Antibody Side Chains Against CheY

The surface this antibody covers is a largely helical face, bordered by loops and a short stretch of strand, where nonpolar side chains lie among charged ones. It belongs to a target annotated as chemotaxis protein CheY from Enterobacterales, and the sequence may represent a single domain.

Target sequence: MEVTVGEEVISPVLTTTEFKLLTWLMRYPRKVCSREELLNACLPEGDTLDRTVDSHMSKLRKKLELAGLYGVPESIRGMGYRLGEKK

Starting antibody Fv, heavy and light variable domains: VH: QVQLVQSGAEVKKPGSSVKVSCKASGGSFSYNEYSWVRQAPGQGLEYLGWIFPLDDSTKYNEKFKGRVTITADKSTSTAYMELSSLRSEDTAVYYCARLSYSIRLLLILFDYWGQGTMVTVSS VL: DVVMTQSPLSLPVTLGQPASISCRSSQSLEDYNGDSNLYWFQQRPGQSPRRLIYKVSNRSSGVPDRFSGSGSGTDFTLKISRVEAEDVGVYYCMQLPEGLYTFGQGTKLEIK

All structures and binding outcomes here are computer predictions, not measurements. Numbering is sequential along each chain. Antibody residues are marked heavy or light, and all others belong to the target. Each variant is built on and compared with the incumbent, the best design so far.

The first variant pairs heavy R98Y with light E98W. Heavy Arg98, in CDR-H3, has no lasting contact with the target, while light Glu98, in CDR-L3, rests against Tyr28 and forms a salt bridge with Arg30. Computed binding goes down. No reliable bound structure emerges, and neither swap can be blamed separately.

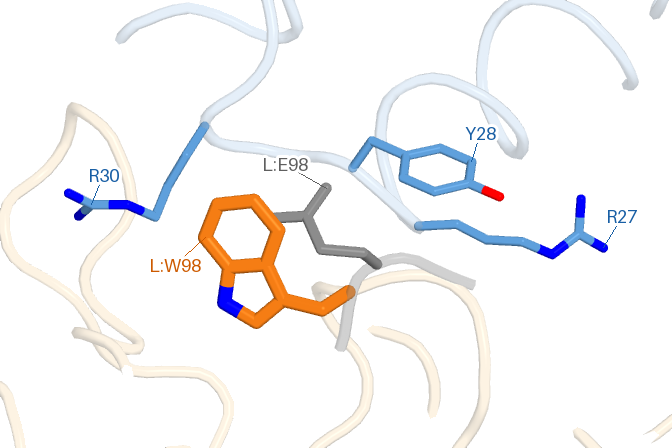
Light E98W is shown with the old side chain gray, the new one orange, and target Arg27, Tyr28 and Arg30 blue. Dashes in these pictures mark polar contacts in a single prediction; the text follows the consensus of the predictions, so the two can differ.

Heavy Y31F removes the hydroxyl from a CDR-H1 ring lying against Val5 and Phe19. Predicted binding is about the same. The phenylalanine meets Val3 and Thr16 instead, apparently an even trade.

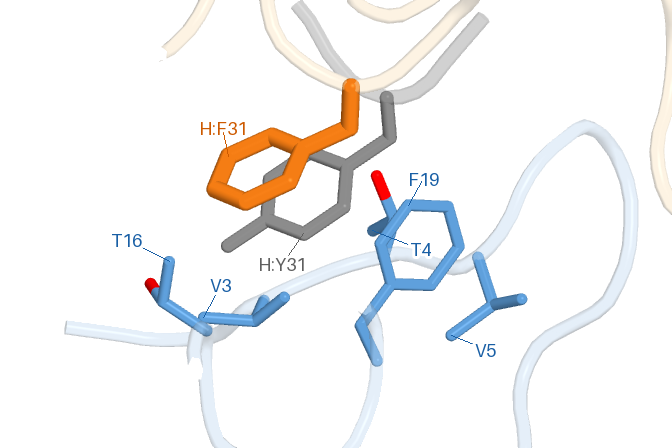
Heavy Y31F appears with target Val3, Val5, Thr16 and Phe19.

Heavy I103N places an amide in CDR-H3, where isoleucine touches Leu22. The variant ranks far lower and has no trustworthy placement on the target. A likely reason is that asparagine must shed water to enter a nonpolar spot that offers little hydrogen bonding in return.

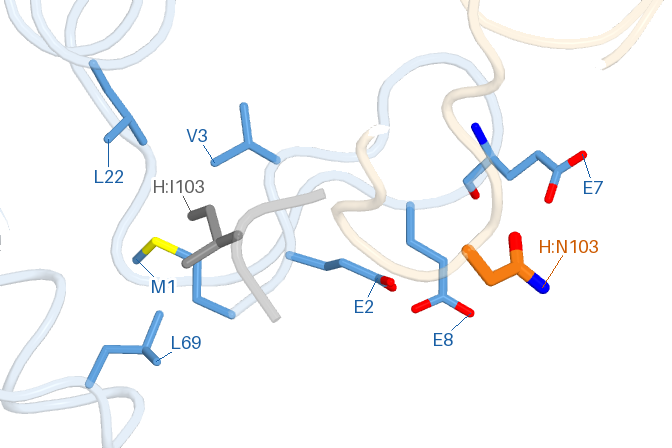
Heavy I103N is laid onto the earlier design's pose near target Val3, Leu22 and Leu69.

Light E98F replaces the glutamate that meets Tyr28 and pairs with Arg30. Computed binding holds level. The ring lies against Arg30, and light Glu30 and light Tyr32 gain hydrogen bonds to that residue. The salt bridge seems replaceable.

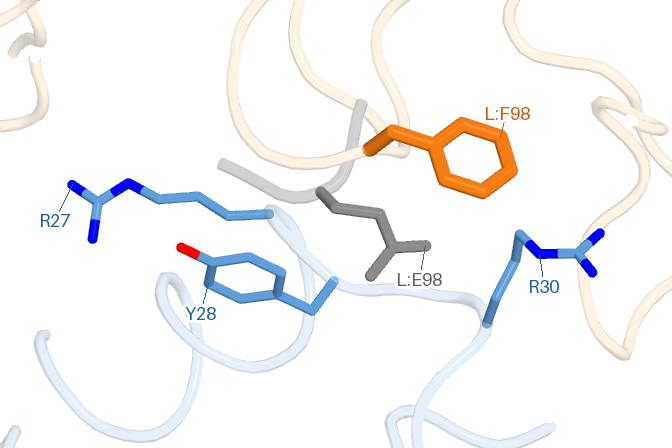
Light E98F is drawn beside target Arg27, Tyr28 and Arg30.

Light P97H changes a CDR-L3 proline that only grazes Arg27 and Arg30. Predicted binding is stronger, and this variant becomes the incumbent. The histidine presses against Arg30 and hydrogen-bonds to it, while heavy Lys59 gains a hydrogen bond to Tyr28 and light Leu96 reaches Pro29. A flat, polar ring probably suits Arg30 because it supplies both a surface and a bonding partner, whereas proline's side chain cannot hydrogen-bond.

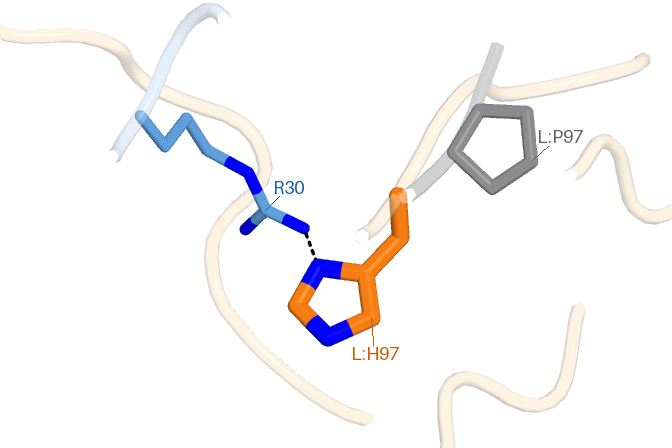
Light P97H is shown with target Arg30.

Light S28Q lengthens a CDR-L1 residue whose backbone hydrogen-bonds to Arg30. The ranking hardly moves. Glutamine only brushes Arg30, which suggests that this bond is dispensable.

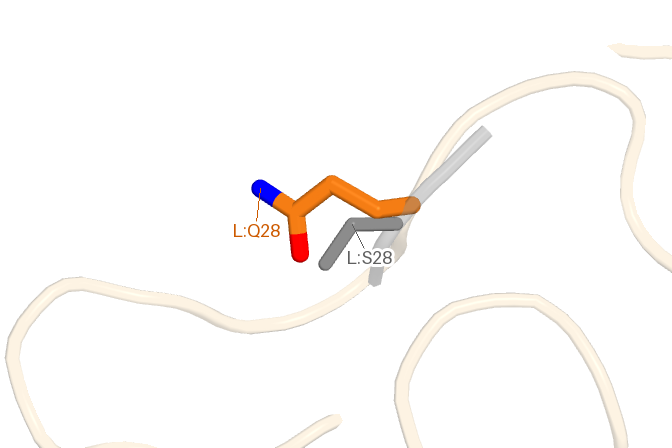
Light S28Q is shown with no target residue near enough to draw.

Heavy D55S and light L96V come together. Heavy Asp55, in CDR-H2, forms a salt bridge with Lys20, and light Leu96, in CDR-L3, touches Arg27 and Pro29. The pair is expected to hurt. Serine still meets Lys20 but cannot pair charges with it. Valine keeps Pro29 and gains a backbone hydrogen bond to Arg30, but leaves Arg27, and light His97 no longer rests on Arg30. Either the lost charge or the looser fit could be responsible.

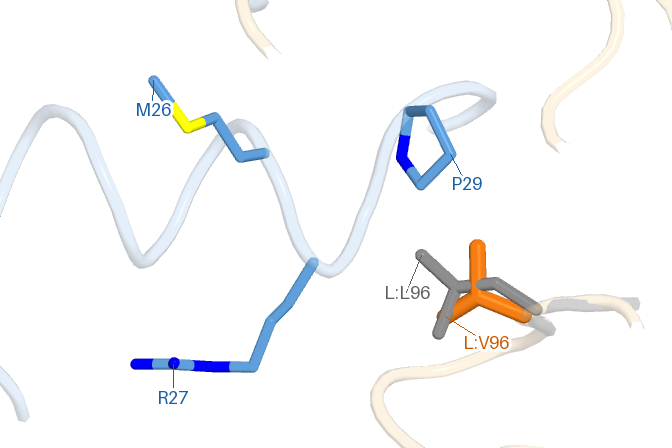
Light L96V appears with target Met26, Arg27 and Pro29.

Light L29G removes a CDR-L1 side chain at a position that scarcely reaches Arg30. Predicted binding is essentially unchanged. Glycine is just as peripheral, and a new backbone hydrogen bond from light Glu30 to Arg30 may offset packing lost elsewhere.

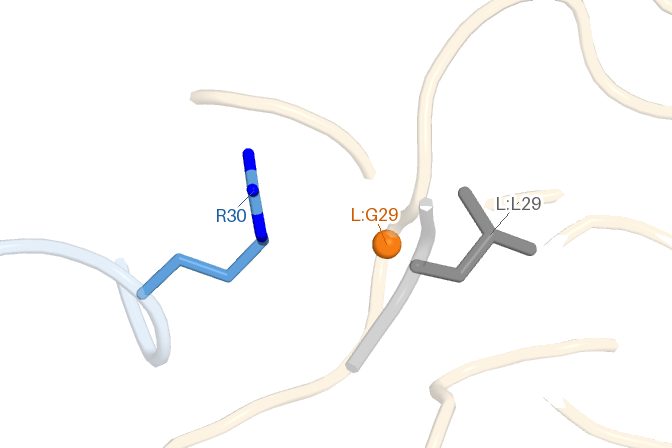
Light L29G is drawn near target Arg30.

The next variant combines heavy F52W, at a CDR-H2 ring touching Phe19, with light E98L, at a residue that now just skims Tyr28. Computed binding goes down sharply. Tryptophan meets Phe19 and Lys20, and leucine stays marginal. Meanwhile heavy Lys59 loses its bond to Tyr28, light Leu96 leaves Pro29, and light His97 stops packing against Arg30. The larger ring may shift the whole antibody, but the swaps are not tested separately.

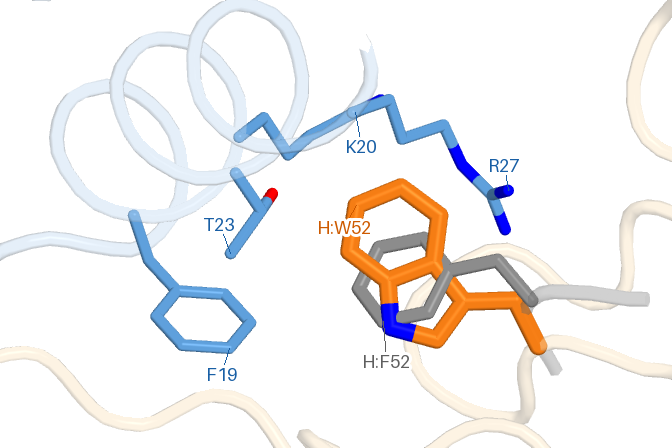
Heavy F52W is shown among target Phe19, Lys20, Thr23 and Arg27.

Light D31G takes away a CDR-L1 carboxylate at the fringe of Pro29 and Arg30. The variant ranks alongside the incumbent. Glycine keeps a faint contact with Arg30, so the charge probably contributes little.

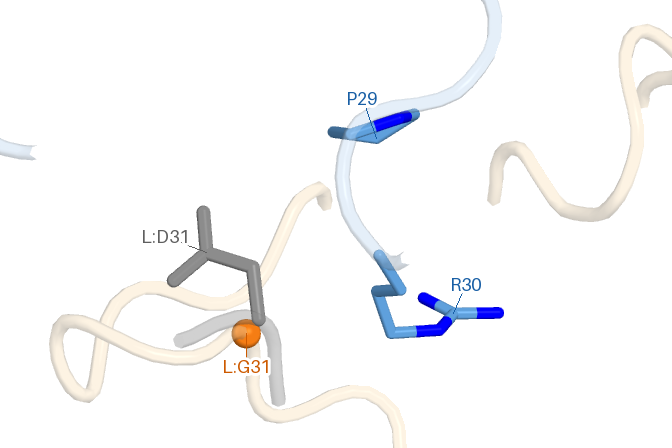
Light D31G appears beside target Pro29 and Arg30.

Light G99M adds a side chain in CDR-L3, where glycine forms a backbone-to-backbone hydrogen bond with Arg27. Predicted binding is weaker. Methionine lies against Arg27 and Tyr28, but the backbone bond disappears, as does the bond from heavy Lys59 to Tyr28. Glycine likely permits a close main-chain approach that is worth more than the added bulk.

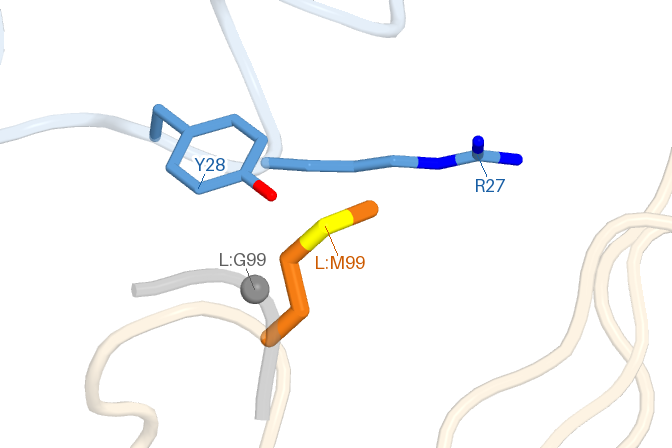
Light G99M is drawn with target Arg27 and Tyr28.

Heavy Y101N replaces a CDR-H3 tyrosine that spans Val5, Phe19, Thr23 and Met26 and hydrogen-bonds to Arg27. This swap is expected to hurt badly, and the complex cannot be modelled with confidence. Asparagine is presumably too small and polar to cover this mostly nonpolar patch.

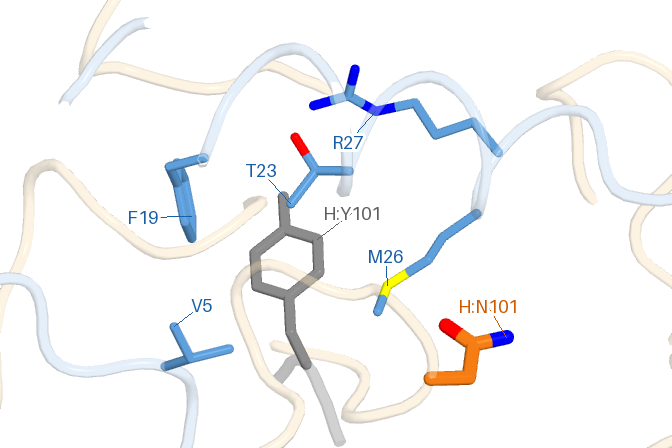
Heavy Y101N is laid onto the earlier design's pose with target Val5, Phe19, Thr23, Met26 and Arg27.

Heavy Y31L/S57K alters two loops. In the incumbent, heavy Tyr31 hydrogen-bonds to Thr16 and touches Phe19, while heavy Ser57, in CDR-H2, makes no consistent contact. Computed binding goes up, and both swaps are carried forward. Leucine retains Phe19, and lysine extends to Trp24 and Ala41. Lysine's long hydrocarbon stem may cover surface that serine cannot reach, though this variant alone cannot assign the credit.

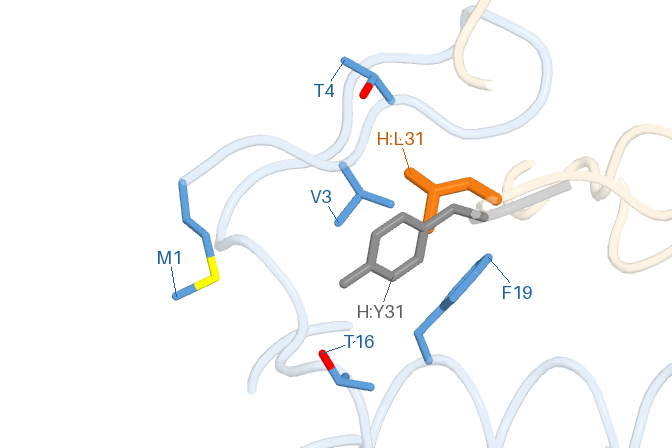
Heavy Y31L is shown near target Val3, Thr16 and Phe19.

Heavy L105F enlarges a CDR-H3 residue in glancing contact with Glu8 and Lys86. The expected effect is negligible. The ring finds no stable partner on the target, so its extra surface seems to go unused.

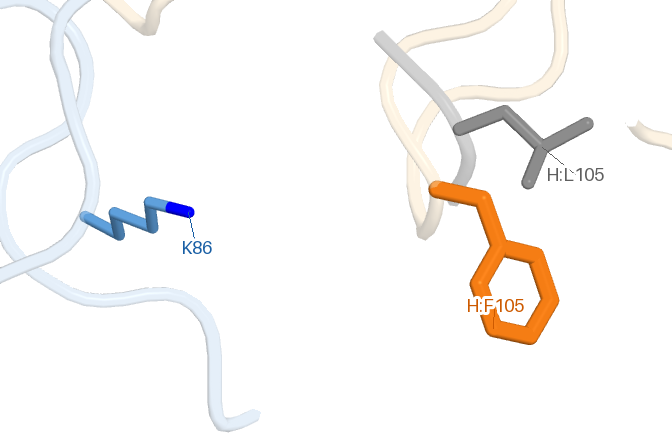
Heavy L105F appears with target Lys86.

Heavy Y101F removes the hydroxyl from the tyrosine that now touches Val5, Thr23 and Met26 and hydrogen-bonds to Arg27. The variant ranks higher and takes over as incumbent. Phenylalanine keeps those neighbors, lies against Arg27 without the hydrogen bond, and bonds backbone to backbone with Val5. Read alongside the asparagine variant, this suggests that the patch rewards a broad nonpolar ring and has little use for a polar tip.

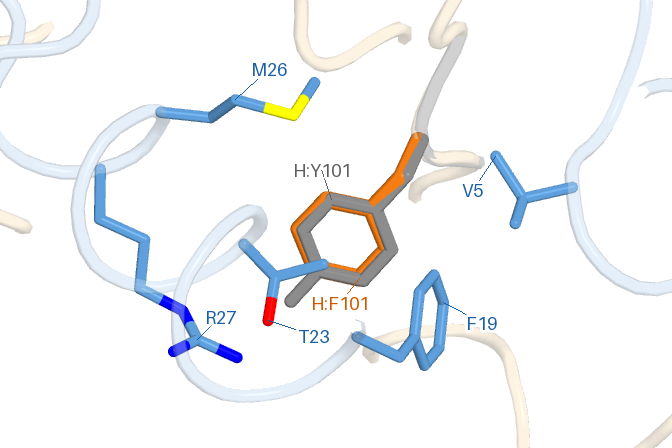
Heavy Y101F is drawn among target Val5, Phe19, Thr23, Met26 and Arg27.

Heavy R98T/I103H changes an arginine with no regular target partner and the isoleucine now touching Val5 and Leu22. Predicted binding is far weaker, with no dependable bound structure. A polar side chain at heavy position 103 is again suspect, but the arginine might also support the base of CDR-H3.

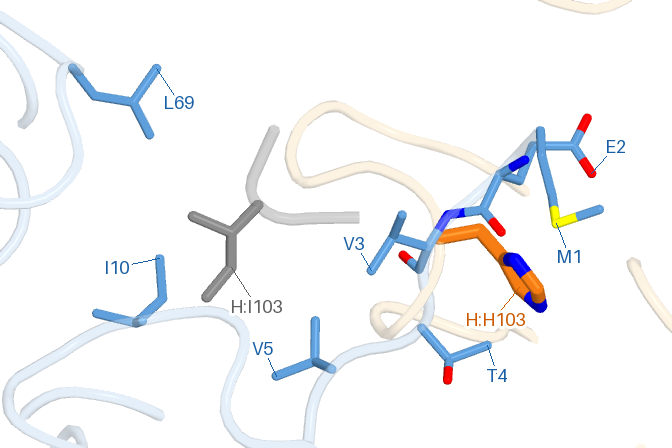
Heavy I103H is laid onto the earlier design's pose near target Val3, Val5, Ile10 and Leu69.

Heavy L31Y restores tyrosine where leucine touches Phe19. Computed binding stays about where it is. Tyrosine contacts Val3 and Phe19. Since undoing the leucine swap makes so little difference, the earlier paired gain probably comes mainly from heavy Lys57.

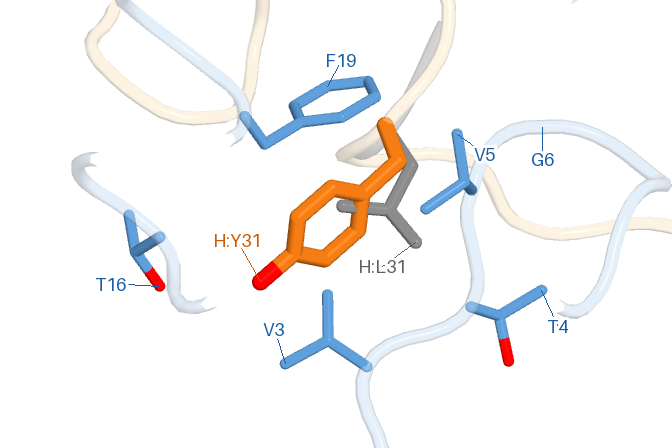
Heavy L31Y is shown with target Val3, Val5, Thr16 and Phe19.

Light E98D shortens an acidic side chain that lightly brushes Arg27 and Tyr28. The variant ranks about the same. Aspartate makes equally faint contacts, consistent with a position that bears little load.

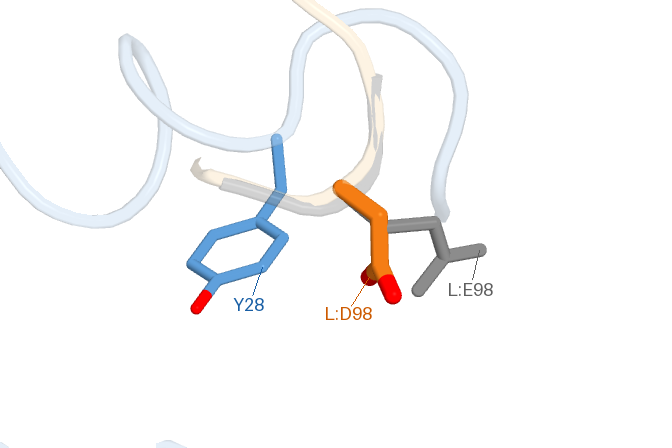
Light E98D appears beside target Tyr28.

The best design overall carries heavy Y31L/S57K/Y101F and light P97H. Its predicted binding is far stronger than that of the starting design, and its interface is modelled with confidence.

Final sequence: VH: QVQLVQSGAEVKKPGSSVKVSCKASGGSFSLNEYSWVRQAPGQGLEYLGWIFPLDDKTKYNEKFKGRVTITADKSTSTAYMELSSLRSEDTAVYYCARLSFSIRLLLILFDYWGQGTMVTVSS VL: DVVMTQSPLSLPVTLGQPASISCRSSQSLEDYNGDSNLYWFQQRPGQSPRRLIYKVSNRSSGVPDRFSGSGSGTDFTLKISRVEAEDVGVYYCMQLHEGLYTFGQGTKLEIK

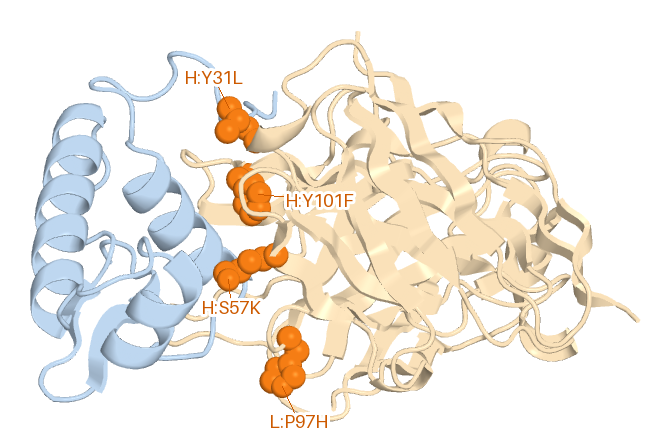
The whole final complex is shown with the target pale blue, the antibody pale orange, and side chains that differ from the start as orange spheres.

The predictions favor a nonpolar center supplied by CDR-H3: phenylalanine at heavy 101 over Val5, Thr23, Met26 and Arg27, and isoleucine at heavy 103 against Val5 and Leu22. Around it, they favor a hydrogen-bonding ring at light 97 for Arg30, glycine at light 99 for the backbone of Arg27, and probably a long side chain at heavy 57 for Trp24 and Ala41. Heavy Glu33 and heavy Trp50 also engage Arg27, by salt bridge and packing respectively, although no variant tests them.

The same predictions argue against trading the nonpolar center for small polar residues or adding bulk at light 99. Paired swaps give less certain grounds for keeping heavy Phe52, heavy Asp55, heavy Arg98 and light Leu96. Heavy positions 31 and 105 and light positions 28, 29, 31 and 98 tolerate the single swaps tried, with little change in computed binding.